Client: The target is a FimD/PapC C-terminal domain-containing protein from Providencia.

Target sequence: MTRGAIGYRRLNVIQGEKTFARLKLANDTYPPFGASVRNSNNIELGIVGEQGITWIVGIQPKDLLNLYWGNKHQCSAHVPDVINPQEIYPTIICR

Starting minibinder: LKRIKIEADEEIAKEVADFLRRSGLVKSVSTDGDYLYFDVEDENFRYVMNEMFKKLAELLASQ

Modelled complex:
């Protein structure tokens, strides 16, 4: 049973420490492929893939994430408490 | 050349490491507990990461 897309779980909240999520910028675009997602201790938790889809580890609701590309901090995001139930992945907005 | 570090459950990390070794598109593939490490040339980076994410998602769905 081959799947052509990343994960199909629906989550009402971020559960566990490892998940796929969709990162978006405030202007409703995606971070560039390869952008680094880091915690407040500057530890890389994930690398952005296509259309913002990212495997992220070690996150909890309300955590601060910092996105980097071009060797520069570009924006920050808070991990949401609640996700949109119509989405397969939690969406995390980076401002 | 990019050096990539991915954390997953130990069994998942090993399975993804084996998948990447078989691809022939990465170098220096190793695991250490929950961590998977590999090197990938810049020109293969996007393709390899996409294939790795697909494999990771497949393994997670099969649990």
């Amino acid at each position: 049973m081959t799947r052509g897309a990343i994960g199909y779980r629906r989550l009402n909240v971020i559960q566990g420490e490892k998940t796929f999520a969709r990162l978006k910028l405030a202007n409703d675009t995606y971070p560039p492929f390869g952008a680094s997602v880091r915690n407040s201790n500057n530890i890389e938790l994930g690398i952005v893939g296509e259309q913002g889809i990212t495997w992220i580890v070690g996150i909890q609701p309300k955590d601060l994430l910092n996105l980097y590309w071009g060797n520069k901090h570009q924006c920050s995001a808070h991990v949401p408490d609640v996700i949109n139930p119509q989405e397969i992945y939690p969406t995390i907005i980076c401002r | 050349l990019k050096r990539i570090k991915i954390e997953a459950d130990e069994e998942i990390a090993k399975e993804v490491a084996d998948f990447l070794r078989r691809s022939g598109l990465v170098k220096s593939v190793s695991t250490d507990g929950d961590y998977l490490y590999f090197d990938v040339e810049d020109e293969n980076f996007r393709y390899v990461m996409n294939e790795m994410f697909k494999k990771l998602a497949e393994l997670l769905a099969s649990q």

Consultant: Every structure and outcome here reflects how a prediction model sees the interface, and none is a lab measurement.

Client: The first step edits the binder's Ile6 to Pro, Asp9 to Pro, Asn50 to Asp and Leu56 to Gln. How does it fare?

Consultant: It ranks far lower, so the start remains our baseline. In the start, Asp9 forms a salt bridge with target Lys18, Asn50 hydrogen-bonds to target Glu50, and Leu56 rests against target Phe20 and Trp55. The variant cannot be placed reliably. Prolines may distort the first strand and its loop, aspartate may repel Glu50, and glutamine is polar for an aromatic patch.

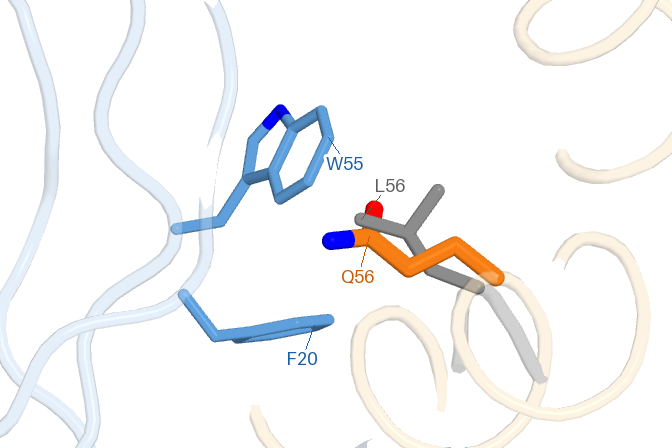
Leu56 to Gln, overlaid on the baseline pose, with the old side chain gray, the new one orange, and target Phe20 and Trp55 blue. Dashes in these pictures mark polar contacts in a single prediction; some don't hold up in repeat predictions, and the text doesn't count them.

Client: What about Phe53 to Leu with Leu56 to Met, in the binder's second helix?

Consultant: By the model, this is much less likely to bind. The original Phe53 lies against target Phe20, Gly49 and Trp55, with Leu56 sharing both rings, and the variant finds no dependable position. Shrinking Phe53 may remove support that this particular baseline needs, though the step doesn't separate the edits.

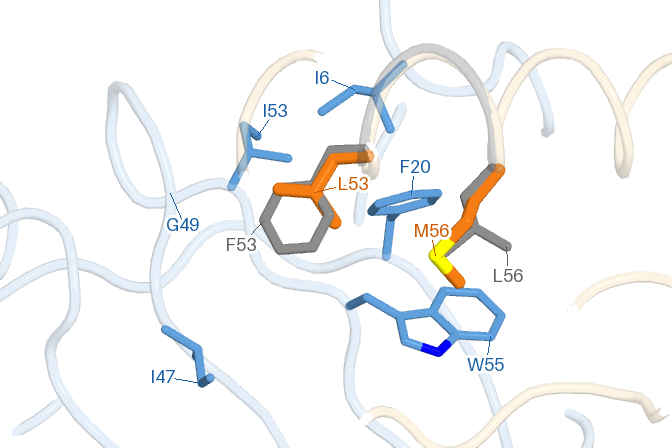
Phe53 to Leu and Leu56 to Met, overlaid on the baseline pose near target Phe20, Gly49 and Trp55.

Client: And Leu56 to Met with Ala57 to Met?

Consultant: The ranking is about level, and the baseline stays. Met56 meets target Phe20 and Trp55 as leucine does, which points to position 53 as the previous step's trouble. Met57 keeps alanine's contact with target Phe20 and reaches target Ile53 and Tyr89. Perhaps offsetting that, binder Ile4 and Glu7 lose touch with target Ile47 and Val57, respectively.

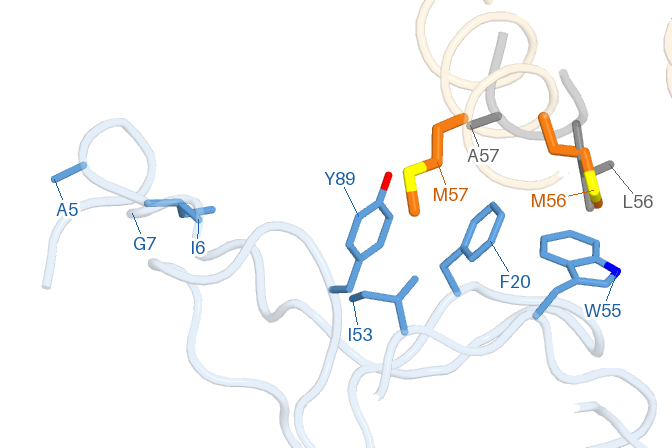
Ala57 to Met and Leu56 to Met beside target Phe20, Ile53, Trp55 and Tyr89.

Client: How does Met49 to Tyr do alongside Leu56 to Met?

Consultant: It ranks higher, and both edits enter the baseline. Tyr49, on the second helix, takes over methionine's contacts with target Phe33 and Ile47, while Met56 stays on target Phe20 and Trp55. Binder Phe53 gains target Ile53 and Thr54, although some contacts go, including binder Asn50's with Phe33. A rigid ring may suit Phe33 better than a flexible chain does, but tyrosine isn't tested alone.

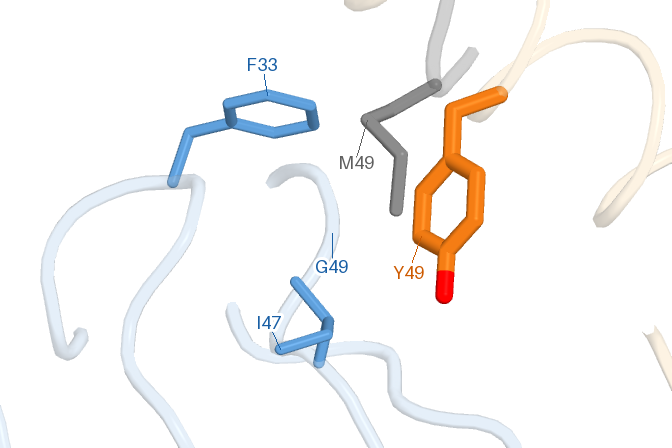
Met49 to Tyr with target Phe33, Ile47 and Gly49.

Client: Next come Ala8 to Val, Phe53 to Leu, Leu60 to Ile and Ser62 to Ala.

Consultant: The model finds this more likely to bind, so all four carry forward. Val8, in the loop after the first strand, settles against target Trp55, which alanine only grazes. Leu53 keeps just target Phe20, Ile60 retains Phe20 and Trp55, and position 62 still has no lasting partner. Binder Asn50 also regains target Phe33. No single edit earns the credit, but the Leu53 and Met56 pair that fared badly earlier is now accepted, perhaps because Tyr49 and Val8 add support.

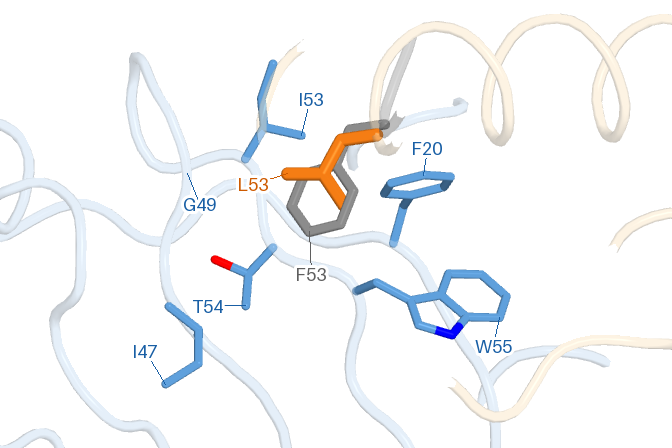
Phe53 to Leu among target Phe20, Ile53, Thr54 and Trp55.

Client: What happens with Glu7 to Gly and Met56 to Asn?

Consultant: The design ranks much lower. Baseline Glu7 lies along target Lys18 and Val57 and makes a backbone hydrogen bond to target Trp55, while Met56 covers the aromatic patch. The variant's placement is uncertain. Glycine may loosen the strand, and asparagine is probably too short and polar to replace methionine.

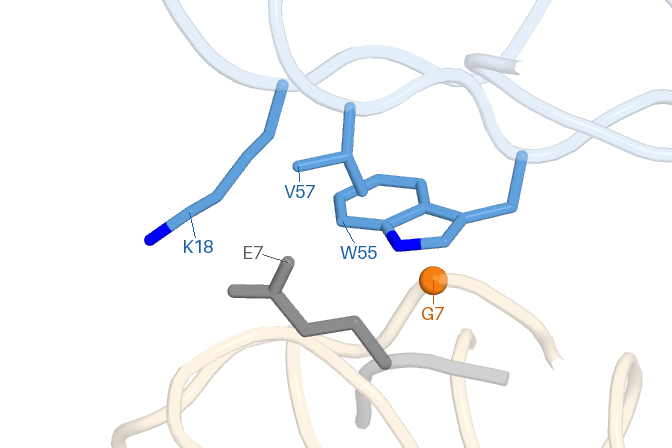
Glu7 to Gly near target Lys18, Trp55 and Val57.

Client: Take Asp9 to Thr, Phe45 to Leu, Leu53 to Val and Ile60 to Pro.

Consultant: Predicted binding becomes far less likely. These edits disturb the salt bridge to target Lys18 and the helix's contacts with target Phe33, Phe20 and Trp55, and no trustworthy arrangement replaces them. Threonine lacks the charge, leucine and valine are smaller than what they replace, and proline tends to break helices. Any of these could contribute.

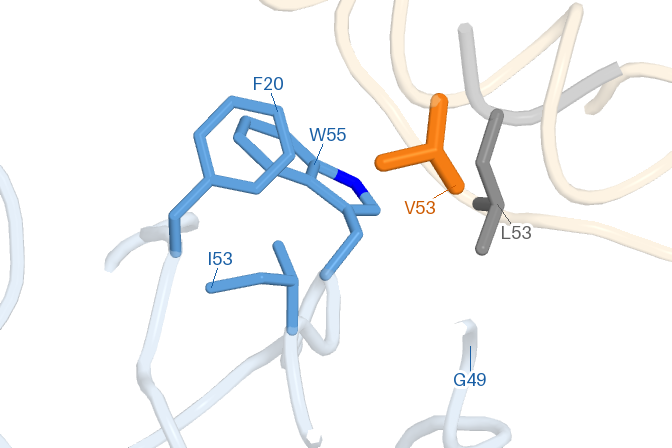
Leu53 to Val with target Phe20, Gly49, Ile53 and Trp55.

Client: What of Arg46 to Leu and Asn50 to Tyr?

Consultant: That pair ranks far below the baseline. Arg46 and Asn50 sit a helical turn apart, both against target Phe33. Arginine forms a salt bridge with target Glu50, and asparagine hydrogen-bonds to that residue's side chain and backbone. The model can't settle on a position for the variant, plausibly because leucine has no charge and tyrosine is too long to reproduce those bonds.

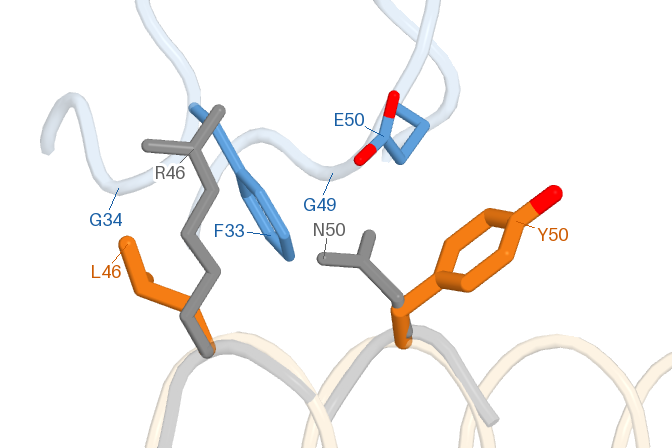
Asn50 to Tyr and Arg46 to Leu beside target Phe33 and Glu50.

Client: And Lys55 to Arg with Ala61 to Met?

Consultant: There is essentially no change in rank, and neither is kept. Position 55 has no persistent target contact with either side chain. Near the helix's end, Met61 leans on target Ile88, which alanine hardly reaches, but that extra contact brings no evident benefit.

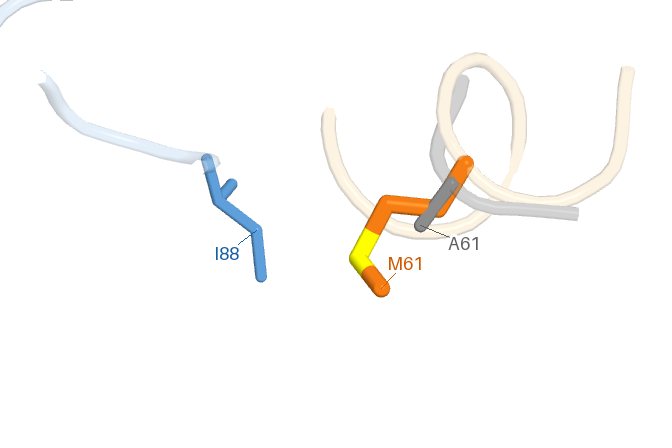
Ala61 to Met next to target Ile88.

Client: Now Glu7 to Phe, Asp9 to Trp, Arg46 to Asn and Leu53 to Val.

Consultant: This is much less likely to bind, by the model. It removes the charges that pair with target Lys18 and Glu50, and shortens the side chain on target Phe20. With no reliable placement the new contacts are unknown, but bulky rings seem poor substitutes for acidic residues beside a lysine.

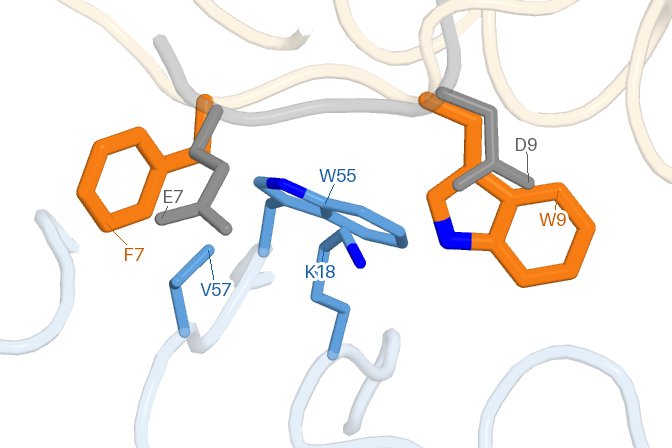
Glu7 to Phe and Asp9 to Trp, overlaid on the baseline pose near target Lys18, Trp55 and Val57.

Client: How about Val8 to Thr, Phe45 to Tyr, Arg46 to Asn and Tyr49 to Met?

Consultant: It lands far lower in the ranking. In the baseline, Val8 touches target Trp55 and the other three gather around target Phe33, whereas the variant has no clear docking position. Added hydroxyls at 8 and 45 may be costly to bury, position 49 loses its ring, and Asn46 cannot form the salt bridge to target Glu50. Their shares can't be separated.

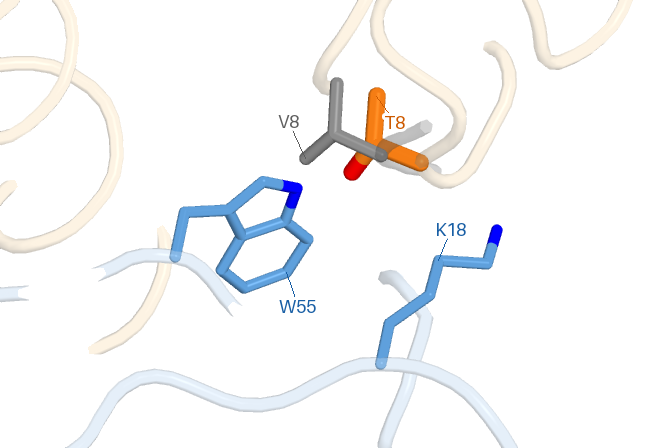
Val8 to Thr near target Lys18 and Trp55.

Client: What do Asp9 to Glu and Leu53 to Thr do?

Consultant: They rank the design much lower. Glu9 keeps the charge but loses the salt bridge with target Lys18, which pairs with binder Glu7 instead. Thr53 still touches target Phe20, though with a smaller, partly polar side chain. Side-chain length may matter at 9, hydrophobic bulk at 53, or both.

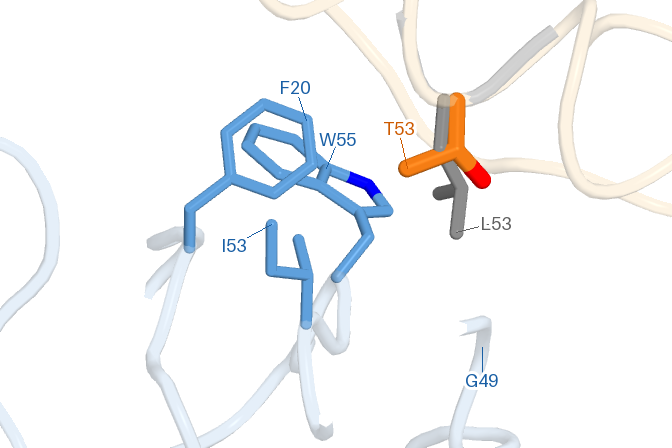
Leu53 to Thr among target Phe20, Gly49, Ile53 and Trp55.

Client: Consider Arg46 to Gln, Asn50 to Leu, Leu53 to Tyr and Ala57 to Leu.

Consultant: The model rates binding far less likely. Both binder partners of target Glu50 are replaced, while larger side chains arrive where Leu53 meets target Phe20 and Ala57 meets target Phe20 and Tyr89. No convincing complex emerges. Lost polar bonds are a reasonable suspect, while size at 57 is a weaker one, since methionine was tolerated there earlier.

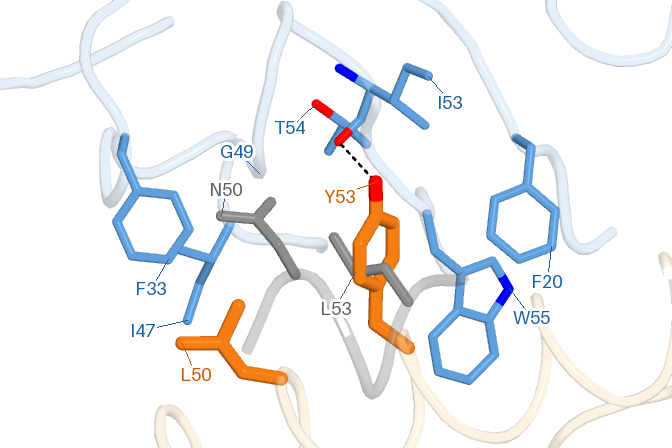
Leu53 to Tyr and Asn50 to Leu with target Phe20, Phe33 and Trp55.

Client: And Arg46 to Phe, Tyr49 to Leu, Asn50 to His and Ala57 to Val?

Consultant: These also rank far lower. The first three rebuild the helix face against target Phe33, Ile47 and Glu50, and the model is unsure where the result sits. Phenylalanine cannot replace arginine's charge, histidine may miss asparagine's bonding geometry, and valine suits a helix less well than alanine.

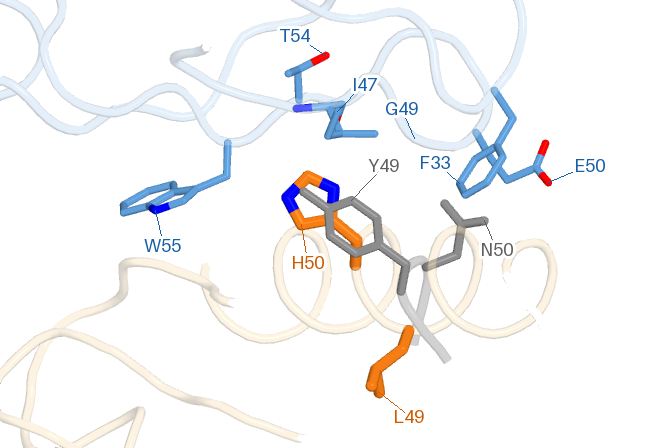
Asn50 to His and Tyr49 to Leu, overlaid on the baseline pose near target Phe33, Ile47 and Glu50.

Client: What about Phe45 to Leu with Ala61 to Gly?

Consultant: It ranks lower, though less drastically. Leu45 loses phenylalanine's steady contact with target Phe33, while Gly61, like alanine, only brushes target Ile88. Binder Tyr49 gains a hydrogen bond to the backbone of target Ile47, which apparently doesn't compensate. The missing ring contact may be responsible, though glycine could also fray the helix.

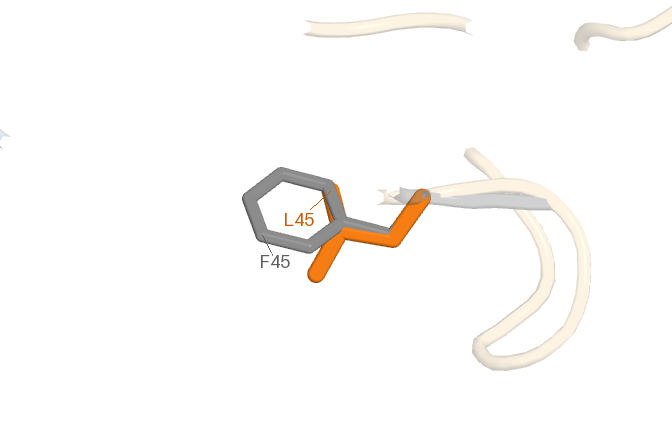
Phe45 to Leu, with the old binder overlaid on the new pose and no target residue near enough to draw.

Client: Then Lys5 to Arg, Tyr35 to Phe, Tyr49 to Met and Ala62 to Ser?

Consultant: Binding is predicted to be much less likely. Positions 5, 35 and 62 have no stable target contact before or after. Where Tyr49 sits against target Phe33 and Ile47, Met49 merely skims Phe33. The binder shifts, and its Asn50 loses Phe33 too. This strengthens the case for tyrosine, although the other edits could act through the fold.

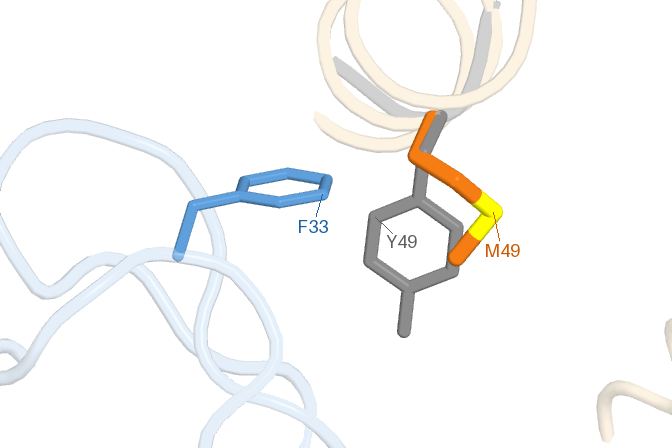
Tyr49 to Met near target Phe33, with the old binder overlaid on the new pose.

Client: How do Glu7 to Ser, Arg46 to Met, Asn50 to Phe and Ala57 to Ser fare?

Consultant: They fall far below the baseline in rank. Target Glu50 loses both polar partners to hydrophobic residues, Ser7 offers less side chain to target Lys18 and Val57, and Ser57 adds polarity at a position facing target Phe20. These are possible causes only, as the variant's position is unresolved.

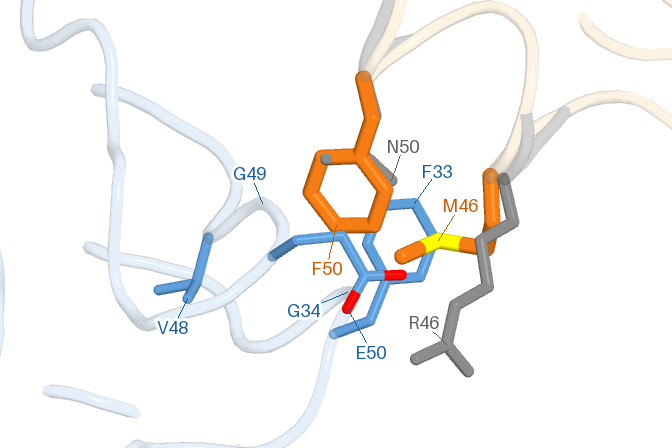
Asn50 to Phe and Arg46 to Met, overlaid on the baseline pose near target Phe33 and Glu50.

Client: And Glu7 to Gln, Tyr49 to Lys, Asn50 to Gln and Ala61 to Asn?

Consultant: The model considers this far less likely to bind, and gives no firm placement. Gln7 removes a negative charge beside target Lys18, and Lys49 puts a charge where tyrosine meets target Phe33 and Ile47. Gln50 may be too long for asparagine's bonds to target Glu50. Position 61 has little contact to lose.

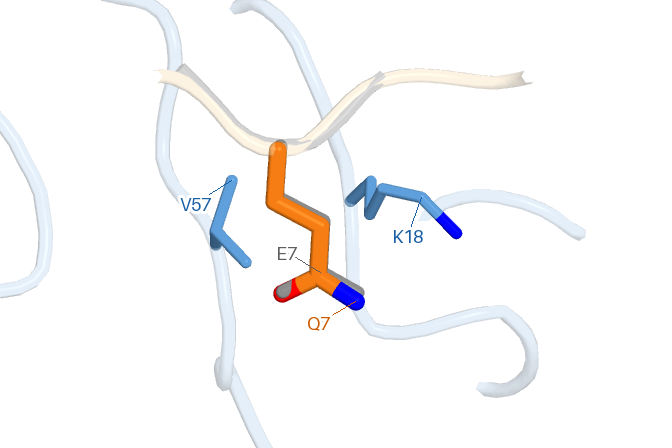
Glu7 to Gln, overlaid on the baseline pose near target Lys18 and Val57.

Client: Which design comes out best overall?

Consultant: The baseline from the fifth step, which ranks far higher than the start and has a confidently predicted interface. It carries Ala8 to Val, Met49 to Tyr, Phe53 to Leu, Leu56 to Met, Leu60 to Ile and Ser62 to Ala.

Final sequence: LKRIKIEVDEEIAKEVADFLRRSGLVKSVSTDGDYLYFDVEDENFRYVYNEMLKKMAELIAAQ

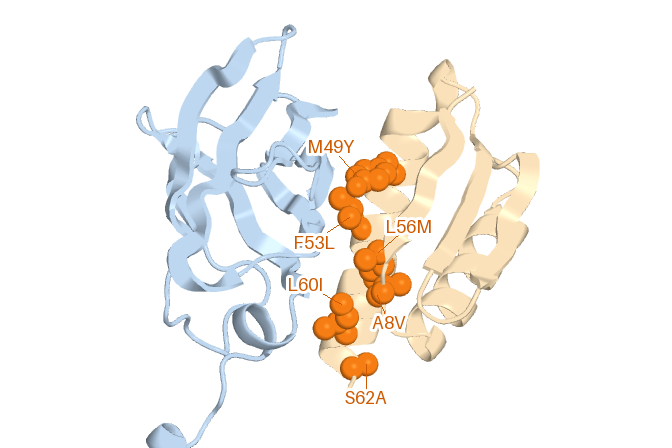
The whole final complex, with the target pale blue, the binder pale orange, and side chains that differ from the start as orange spheres.

Client: So what does this target want from a binder?

Consultant: The predictions favor hydrophobic cover for two aromatic patches, flanked by polar partners. Around target Phe20 and Trp55, that means binder Val8, Leu53, Met56, Ala57 and Ile60, with leucine at 53 depending on its surroundings. At target Phe33 they favor rings, namely binder Phe45 and Tyr49. Binder Arg46 and Asn50 give target Glu50 a positive charge and hydrogen bonds. Binder Asp9 pairs with target Lys18, while binder Glu7 holds the strand to target Trp55 through a backbone bond.

Since the edits come in groups, individual preferences remain inferences. The predictions show no gain from longer side chains at 57 or 61. They favor keeping the partners of target Lys18 and Glu50 intact, and avoiding proline or glycine in the contacting strand and helix, or small polar residues against the aromatic patches.